Q: A lone tyrosine sits among the leucines and valines of a site on the TlpA family protein disulfide reductase from a Chitinophagaceae bacterium. What does a nanobody need to bind there?

The target sequence is: MGNPVSLADFKGKYVLLDFWASWCVPCRAENPNIVKAFRTYKDKGFTVLGVALERPDDKQLWMDAIHKDQLTWTQVSDFKFWNNDVAKLYGIAAVPQNFLIDPNGKIIEKNIKGEELEKMLTELFVN

The starting nanobody is: DVQLVESGGGLVQPGGSLRLSCAASESLLKYPFMAWYRQGPGEQRELVAVIILETSAAYADSVKGRFTISRDNAKNMVYLLMSNLRPEDTAVYYCNRVGSGPWGQGTQVTVSS

This is the structural model for those sequences.
Amino acid sequence: MGNPVSLADFKGKYVLLDFWASWCVPCRAENPNIVKAFRTYKDKGFTVLGVALERPDDKQLWMDAIHKDQLTWTQVSDFKFWNNDVAKLYGIAAVPQNFLIDPNGKIIEKNIKGEELEKMLTELFVN
Amino acid sequence: DVQLVESGGGLVQPGGSLRLSCAASESLLKYPFMAWYRQGPGEQRELVAVIILETSAAYADSVKGRFTISRDNAKNMVYLLMSNLRPEDTAVYYCNRVGSGPWGQGTQVTVSS
Repeated sequence: MGNPVSLADFKGKYVLLDFWASWCVPCRAENPNIVKAFRTYKDKGFTVLGVALERPDDKQLWMDAIHKDQLTWTQVSDFKFWNNDVAKLYGIAAVPQNFLIDPNGKIIEKNIKGEELEKMLTELFVN
Repeated sequence: DVQLVESGGGLVQPGGSLRLSCAASESLLKYPFMAWYRQGPGEQRELVAVIILETSAAYADSVKGRFTISRDNAKNMVYLLMSNLRPEDTAVYYCNRVGSGPWGQGTQVTVSS
């Protein structure tokens, strides 16, 4: 909620499409790793797009989790829990899951977490 | 609220093609997800295609390989190119930003044998 959304801000960037939820304990545990990656690489051509599988009545819990975990990138939810439309199209049967999307819109990696995320981004942006 | 107007539907024979258009009343740059949904007779509305940003797309299994979603942000347009159409593709088609109303009137696609 902090920054205005504009697709111009995504042009030419690698995007981590991150499926998570405020109620998902393993997601909350991974969030600090994603925050570290975002802060390190956001000015080098990397960003994150969050898709949260929240229940219809969980908007405040979702917003609280975003604030507490410092998830300062673009966040969306349709509040349909496991019937989340985007999650269903991407075949998401568990959270957390993610996809790394290159600047041309192609998925080049799936389900990269912790040290694997850091290693991948180092290879992409540091050589 | 964005207003979305769908068009391009019609009657087509099985195996035919149609291109649906969705005109938005405001800049689509604000919406990282745009999508096409459809609702068949007596059915719930279902998501058939989503485009993330400008080029990353995903599709329902029932339409993979036959439908292509695209967007032209400069013209505030979203498109659905449908090919090799089947009778089961008969539905009212809607575009929307993911998970949000309000909905437009949709555009009817009828595939008759």

A: All structures and binding changes here are computed predictions, not observations. Numbering is sequential along each chain, rather than by an antibody scheme.

That tyrosine, the target's Tyr90, lies in a helix with Asp85, Val86 and Leu89, which the binder meets with framework, CDR2 and CDR3 residues. CDR1 and CDR2 also cover strands bearing the target's Val15, Leu17 and Leu49, and CDR2 reaches its loop at Asn104 and Gly105. Each mutant is compared with the baseline, the best design so far.

Q: True or false: p.Ala58Trp, in CDR2, would cost the binder some of its binding.

A: True, predicted binding falls sharply. The binder's Ala58 rests against the target's Leu89 and Tyr90, and with tryptophan no reliable complex emerges. A methyl group fits there, whereas an indole probably lacks room. The starting design remains the baseline.

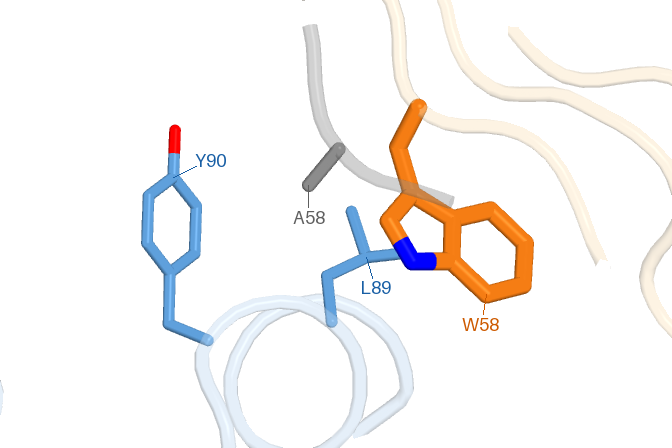
The binder's p.Ala58Trp beside Leu89 and Tyr90, with the old side chain gray, the new one orange and target residues blue. The close-ups each come from a single predicted structure, whose polar contacts are dashed; the description keeps to bonds found in a majority of the models.

Q: I'd welcome your opinion on whether p.Leu29Asp, in CDR1, pushes affinity up or down.

A: Up, by prediction, making this the baseline. Aspartate keeps the backbone hydrogen bond to the target's Leu7, but leans on Ser6 instead of Leu7, perhaps a more comfortable place for a polar group. Other contacts shift too: the binder's Pro32 trades the target's Val5 for Thr74, and its Tyr37 loses a hydrogen bond to the target's Asp85. The cause of the gain is therefore uncertain.

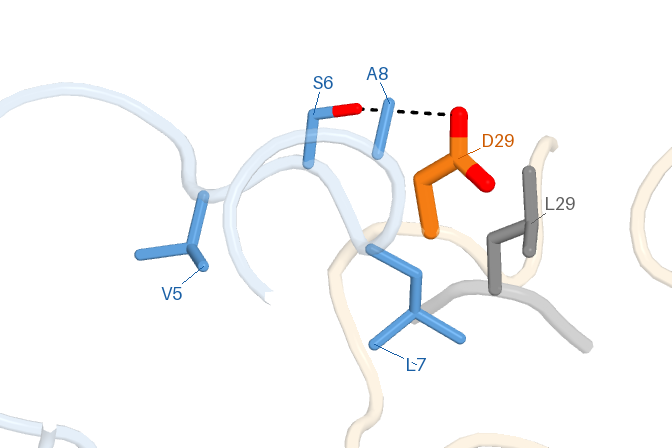
The p.Leu29Asp replacement near the target's Val5, Ser6, Leu7 and Ala8.

Q: Which direction does affinity move with p.Lys30His/p.Pro32Ser/p.Phe33Leu, all in CDR1?

A: Upward in the prediction, and all three carry forward. The binder's Lys30 only grazes the target, and histidine makes no lasting contact. Ser32 gives up proline's nonpolar contacts with the target's Leu7, Phe10 and Leu49 but hydrogen-bonds to Thr74. Leu33 keeps only Leu49 from phenylalanine's broader patch. The binder also shifts, bringing its Ile52 against the target's Val15 and Leu49. That seating may help, but no single replacement can take the credit.

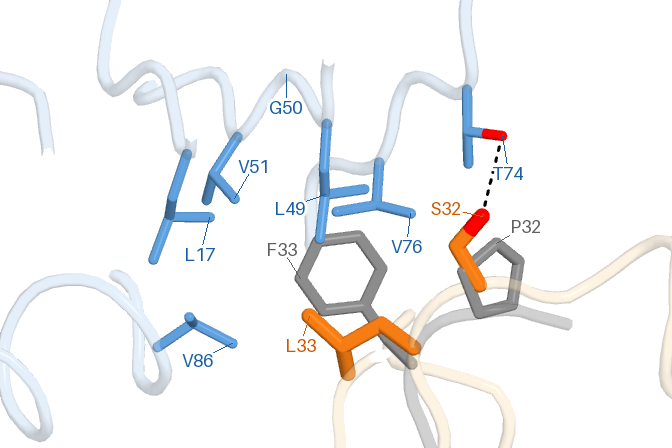
The p.Phe33Leu and p.Pro32Ser replacements near the target's Leu17, Leu49, Thr74 and Val76.

Q: True or false: p.Ser32Tyr/p.Val50Thr/p.Ala58Leu, spanning CDR1 and CDR2, would weaken binding.

A: True, with a large predicted loss, so the baseline stands. The binder's Tyr32 touches the target's Thr47 and Thr74 but lacks serine's hydrogen bond. Thr50 keeps valine's contact with the target's Leu89 and loses Tyr90, while Leu58 touches both, as alanine does. The missing bond, added polarity or extra bulk could each be responsible.

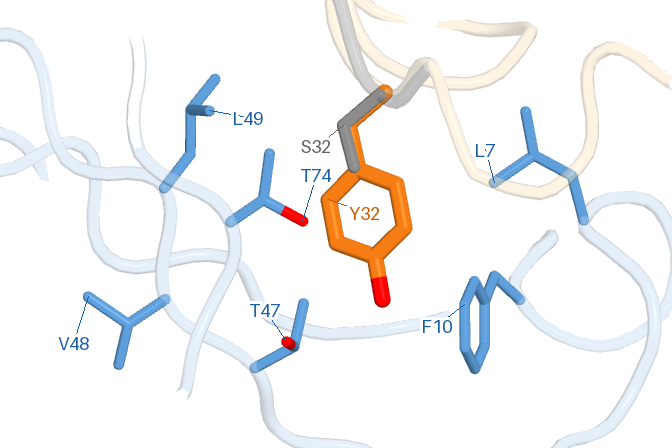
The p.Ser32Tyr replacement near the target's Thr47, Leu49 and Thr74.

Q: Does p.Leu33Asn, in CDR1, push affinity up or down?

A: Far down, as modelled, and it is dropped. The binder's Leu33 lies against the target's Leu49, while the mutant finds no dependable placement. Asparagine is similar in size, so the likely problem is a polar amide on a greasy surface.

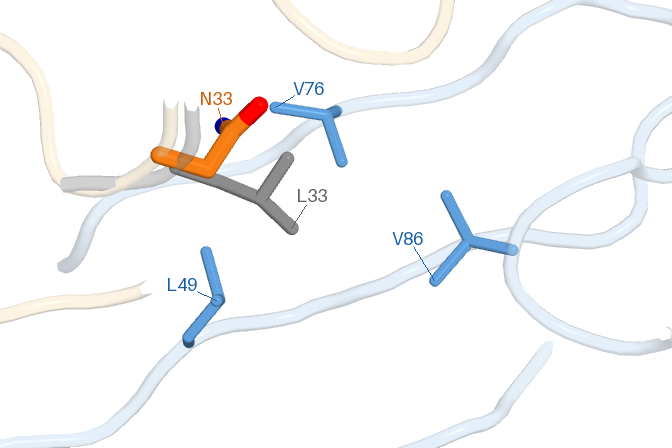
The p.Leu33Asn mutant laid onto the earlier pose, near the target's Leu49, Val76 and Val86.

Q: Where does affinity go with p.Asp29Leu/p.His30Lys/p.Leu33Phe, which restores three starting residues in CDR1?

A: Steeply downward in the prediction, so the baseline stays. The binder's Asp29 and His30 have no stable contacts at this stage, and Leu33 touches the target's Leu49. The mutant's position cannot be trusted, although it differs from the start only by Ser32. Serine's value thus seems to depend on its neighbours.

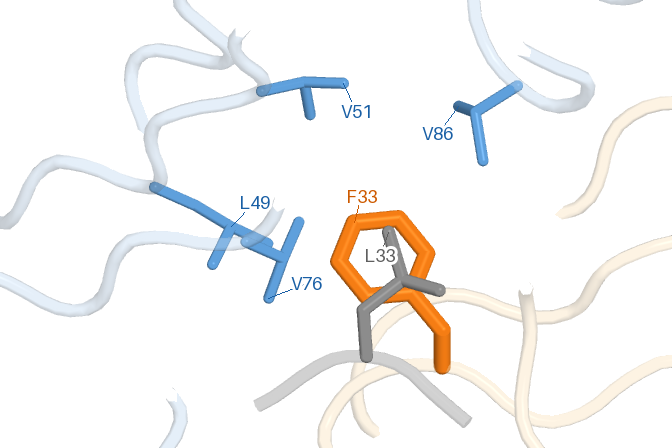
The p.Leu33Phe replacement near the target's Leu49, Val51, Val76 and Val86.

Q: True or false: p.Ser32Ile would cost the binder some binding.

A: True, predicted binding drops greatly, and serine stays. Isoleucine touches the target's Phe10, Leu49 and Thr74 but cannot make serine's side-chain hydrogen bond to Thr74. Elsewhere, the binder's Asp29 and Leu53 reach the target's Leu7, while its Ile52 leaves Val15. The added nonpolar contact apparently cannot repay those losses.

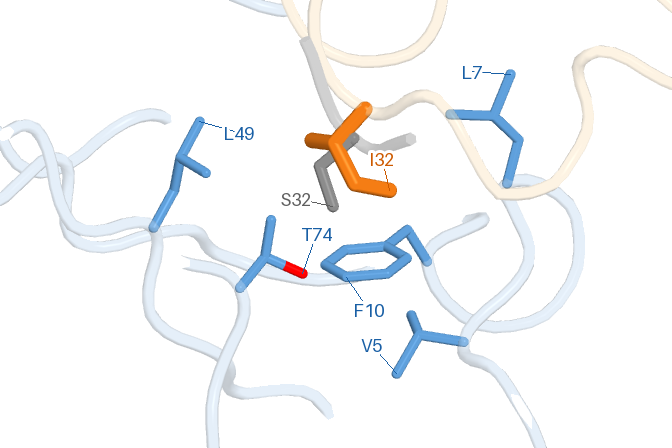
The p.Ser32Ile replacement near the target's Phe10, Leu49 and Thr74.

Q: What is your opinion of p.Arg97Gly, in CDR3: affinity up or down?

A: Neither, the prediction suggests, and arginine is kept. The binder's Arg97 merely brushes the target's Val76, and glycine makes no steady contact. Despite small contact changes elsewhere, this side chain seems to contribute little.

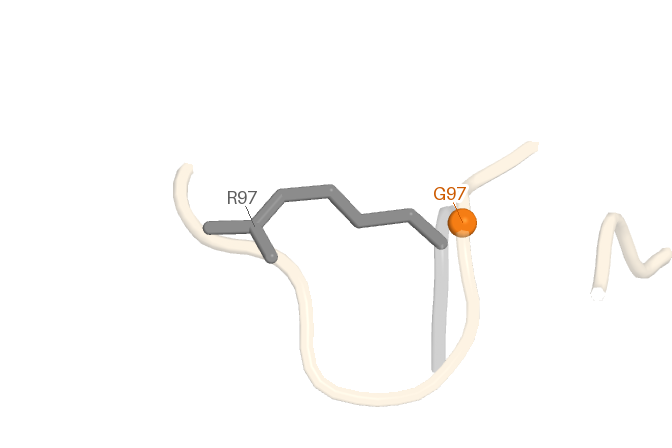
The p.Arg97Gly replacement, with no target residue close enough to draw.

Q: Which way does affinity move with p.Ser56Asn, in CDR2?

A: Far downward, as computed, leaving the baseline unchanged. The binder's Ser56 touches the target's Ile101 and Gly105 and hydrogen-bonds to the Gly105 backbone. Asparagine keeps all this and adds a hydrogen bond to the target's Tyr90, so the contacts do not explain the loss.

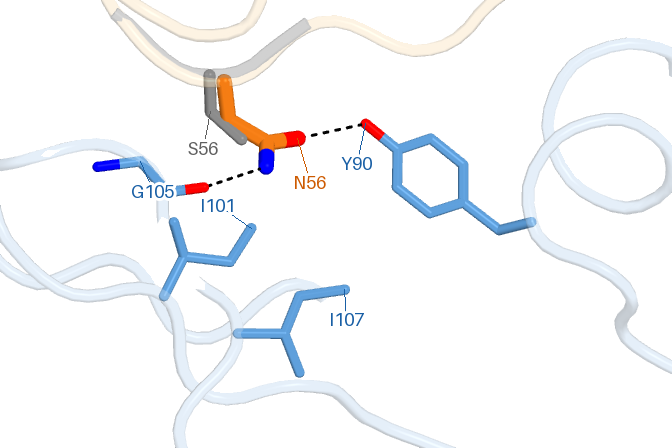
The p.Ser56Asn replacement near the target's Tyr90, Ile101 and Gly105.

Q: True or false: p.Ser32Glu would weaken binding.

A: False; predicted binding improves, and this becomes the baseline. Glutamate keeps the hydrogen bond to the target's Thr74 without serine's close nestling against it. A longer polar side chain may make that bond more comfortably, though the contacts alone do not account for the gain.

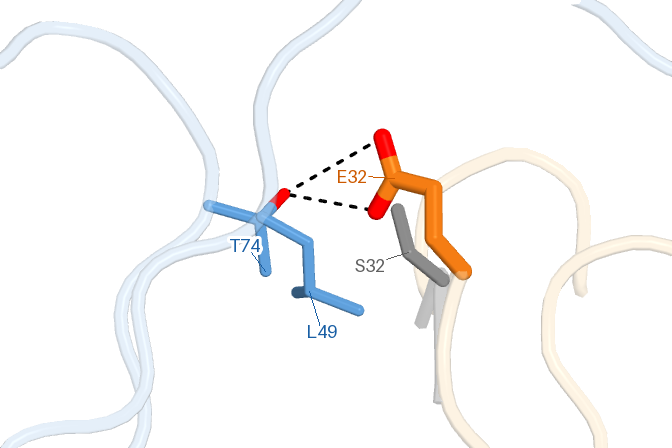
The p.Ser32Glu replacement near the target's Leu49 and Thr74.

Q: Would you expect p.Glu32Trp to push affinity up or down?

A: Down by a large predicted margin, so glutamate remains. Tryptophan lies against the target's Thr47 and forfeits the hydrogen bond to Thr74. As with isoleucine, nonpolar bulk appears a poor substitute for that polar link.

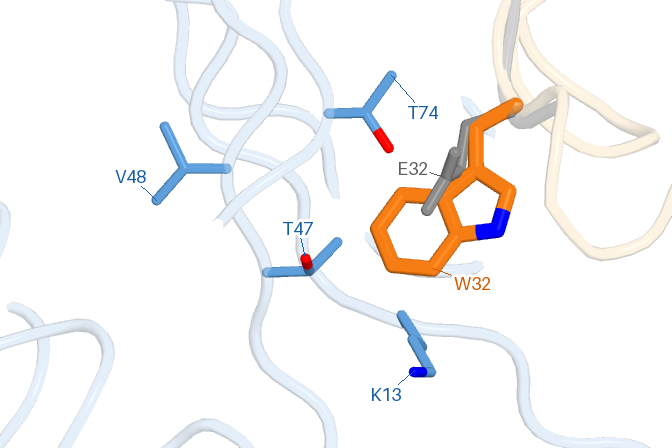
The p.Glu32Trp replacement near the target's Lys13, Thr47 and Thr74.

Q: Which direction does affinity take with p.Glu32Gln?

A: Nowhere; it stays about level in the prediction, and the baseline keeps glutamate. Glutamine has similar reach and also hydrogen-bonds to the target's Thr74, suggesting that the bond and the length matter more than the negative charge.

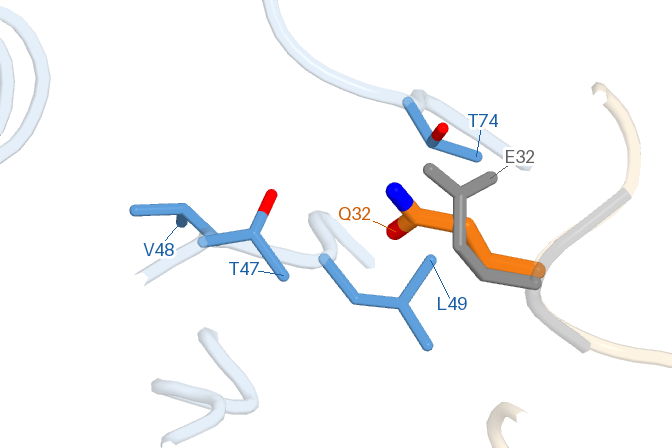
The p.Glu32Gln replacement near the target's Thr47, Leu49 and Thr74.

Q: True or false: p.Ile52Leu/p.Ser56Thr/p.Ala58Leu, all in CDR2, would cost some binding.

A: True, the predicted loss is large, and none is kept. In the baseline, Ile52 covers the target's Val15, Leu17 and Leu49, Ser56 bonds to its Gly105, and Ala58 meets its Leu89 and Tyr90. The mutant has no convincing bound arrangement. Altered branching and added bulk may spoil a close fit, but the blame cannot be divided.

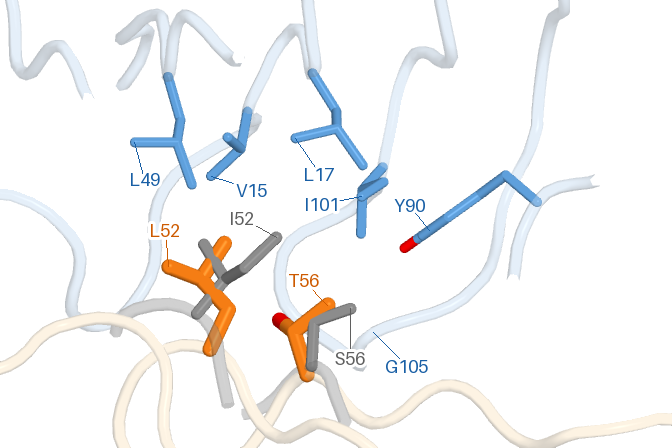
The p.Ile52Leu and p.Ser56Thr replacements near the target's Val15, Leu17, Leu49 and Gly105.

Q: In your view, does p.Thr55Gly, in CDR2, raise or lower affinity?

A: It lowers predicted affinity greatly, and threonine stays. The binder's Thr55 rests on the target's Asn104, whereas glycine only skims Gly105. Removing the side chain loses that contact and may also loosen the CDR2 turn.

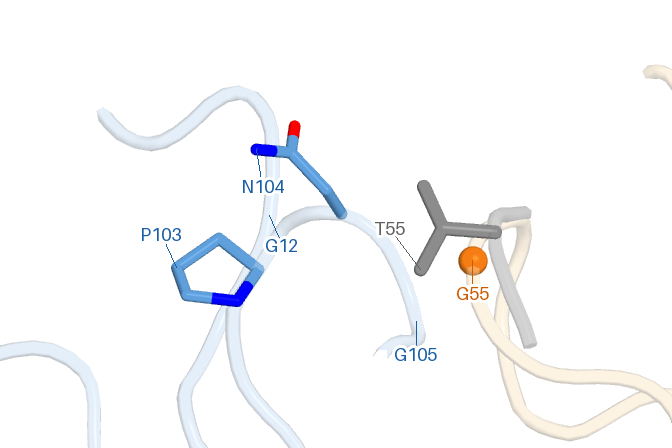
The p.Thr55Gly replacement near the target's Pro103, Asn104 and Gly105.

Q: Which way does affinity go with p.Val50Asp, in CDR2?

A: Sharply downward, by prediction, so the baseline holds. The binder's Val50 sits against the target's Leu89 and Tyr90, and with aspartate no credible complex forms. Burying a charge against this largely nonpolar helix face is probably too costly.

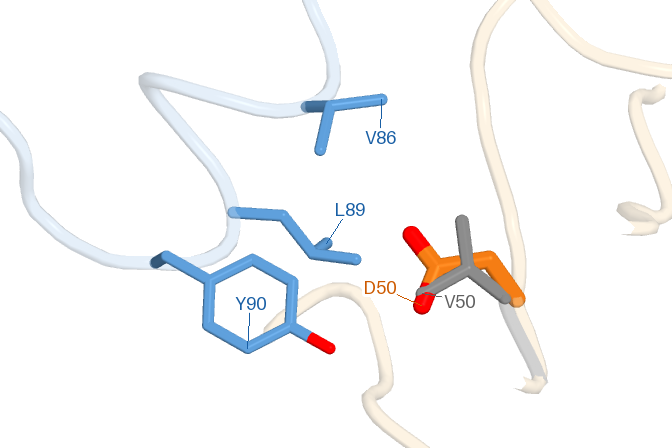
The p.Val50Asp mutant laid onto the earlier pose, near the target's Val86, Leu89 and Tyr90.

Q: True or false: p.Ser56Ala would cost the binder some binding.

A: True, predicted binding falls, though less than with asparagine, and serine is retained. Alanine touches the target's Ile101 and Gly105 but loses the hydrogen bond to the Gly105 backbone. Taken together, these mutants suggest that the position needs both small size and a hydroxyl.

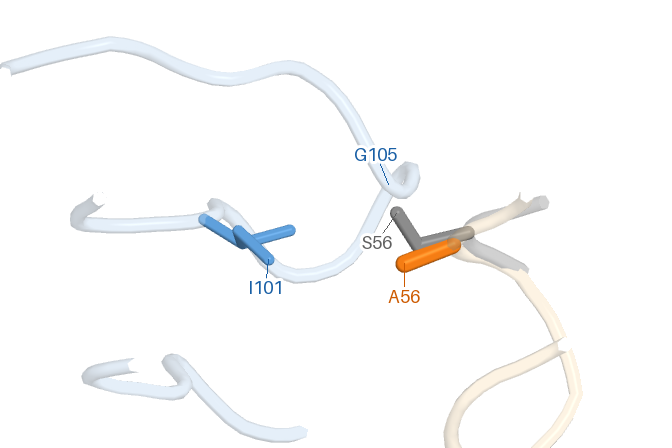
The p.Ser56Ala replacement near the target's Ile101 and Gly105.

Q: I'd welcome your view on whether p.Val98Arg, in CDR3, moves affinity up or down.

A: Far down, as modelled, and it is not adopted. The binder's Val98 makes a nonpolar contact with the target's Val86, and the arginine mutant cannot be placed with confidence. A long, charged side chain probably suits neither the space nor its chemistry.

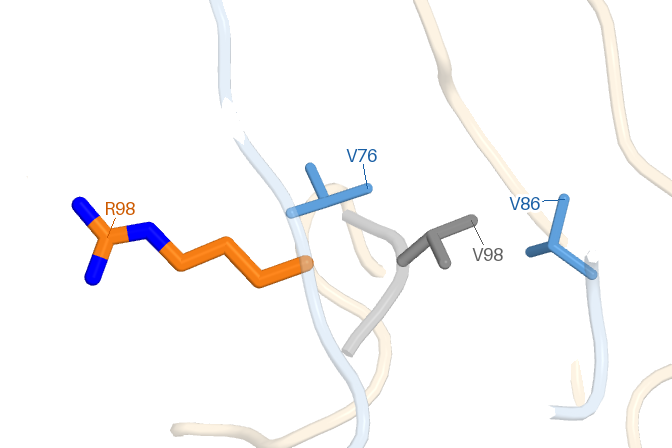
The p.Val98Arg replacement near the target's Val76 and Val86.

Q: Which design comes out best overall?

A: The one carrying p.Leu29Asp/p.Lys30His/p.Pro32Glu/p.Phe33Leu, all in CDR1. Its interface is confidently modelled, and it is predicted to bind far better than the start.

Its sequence is: DVQLVESGGGLVQPGGSLRLSCAASESLDHYELMAWYRQGPGEQRELVAVIILETSAAYADSVKGRFTISRDNAKNMVYLLMSNLRPEDTAVYYCNRVGSGPWGQGTQVTVSS

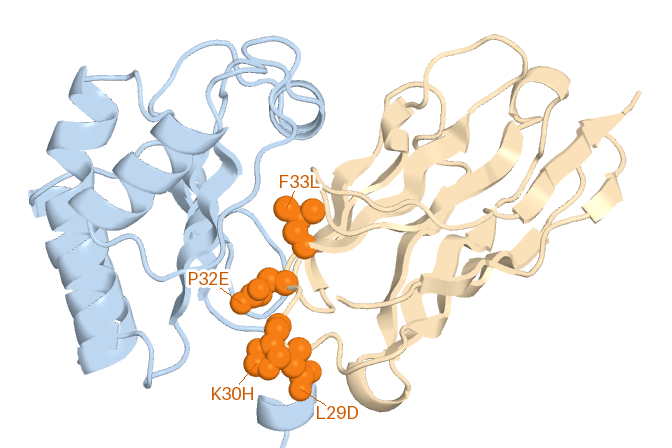
The whole final complex, with the target pale blue, the binder pale orange and side chains that differ from the start as orange spheres.

Q: What does this target want from a binder?

A: The predictions favor a close-fitting nonpolar centre bordered by polar contacts. Against the target's helix, the binder's Val50 and Ala58 meet Leu89 and Tyr90, and its Val98 meets Val86, with framework Leu47 alongside. Against the target's strands, the binder's Leu33, Ile52 and Leu53 cover the patch formed by Val15, Leu17 and Leu49. Leu47 and Leu53 are never varied, and Ile52 only in combination, so their preferences are less certain.

At the edges, the predictions favor glutamate or glutamine at binder position 32 to hydrogen-bond with the target's Thr74, serine at 56 for the target's Gly105 backbone, and threonine over glycine at 55, beside the target's Asn104. Aspartate is preferred to leucine at binder position 29, although it ends up without a steady contact.

They disfavor nonpolar bulk at binder position 32, a polar amide at 33, charge at 50 or 98, and larger side chains at 56 or 58. Extra contacts alone are no reason to expect stronger binding.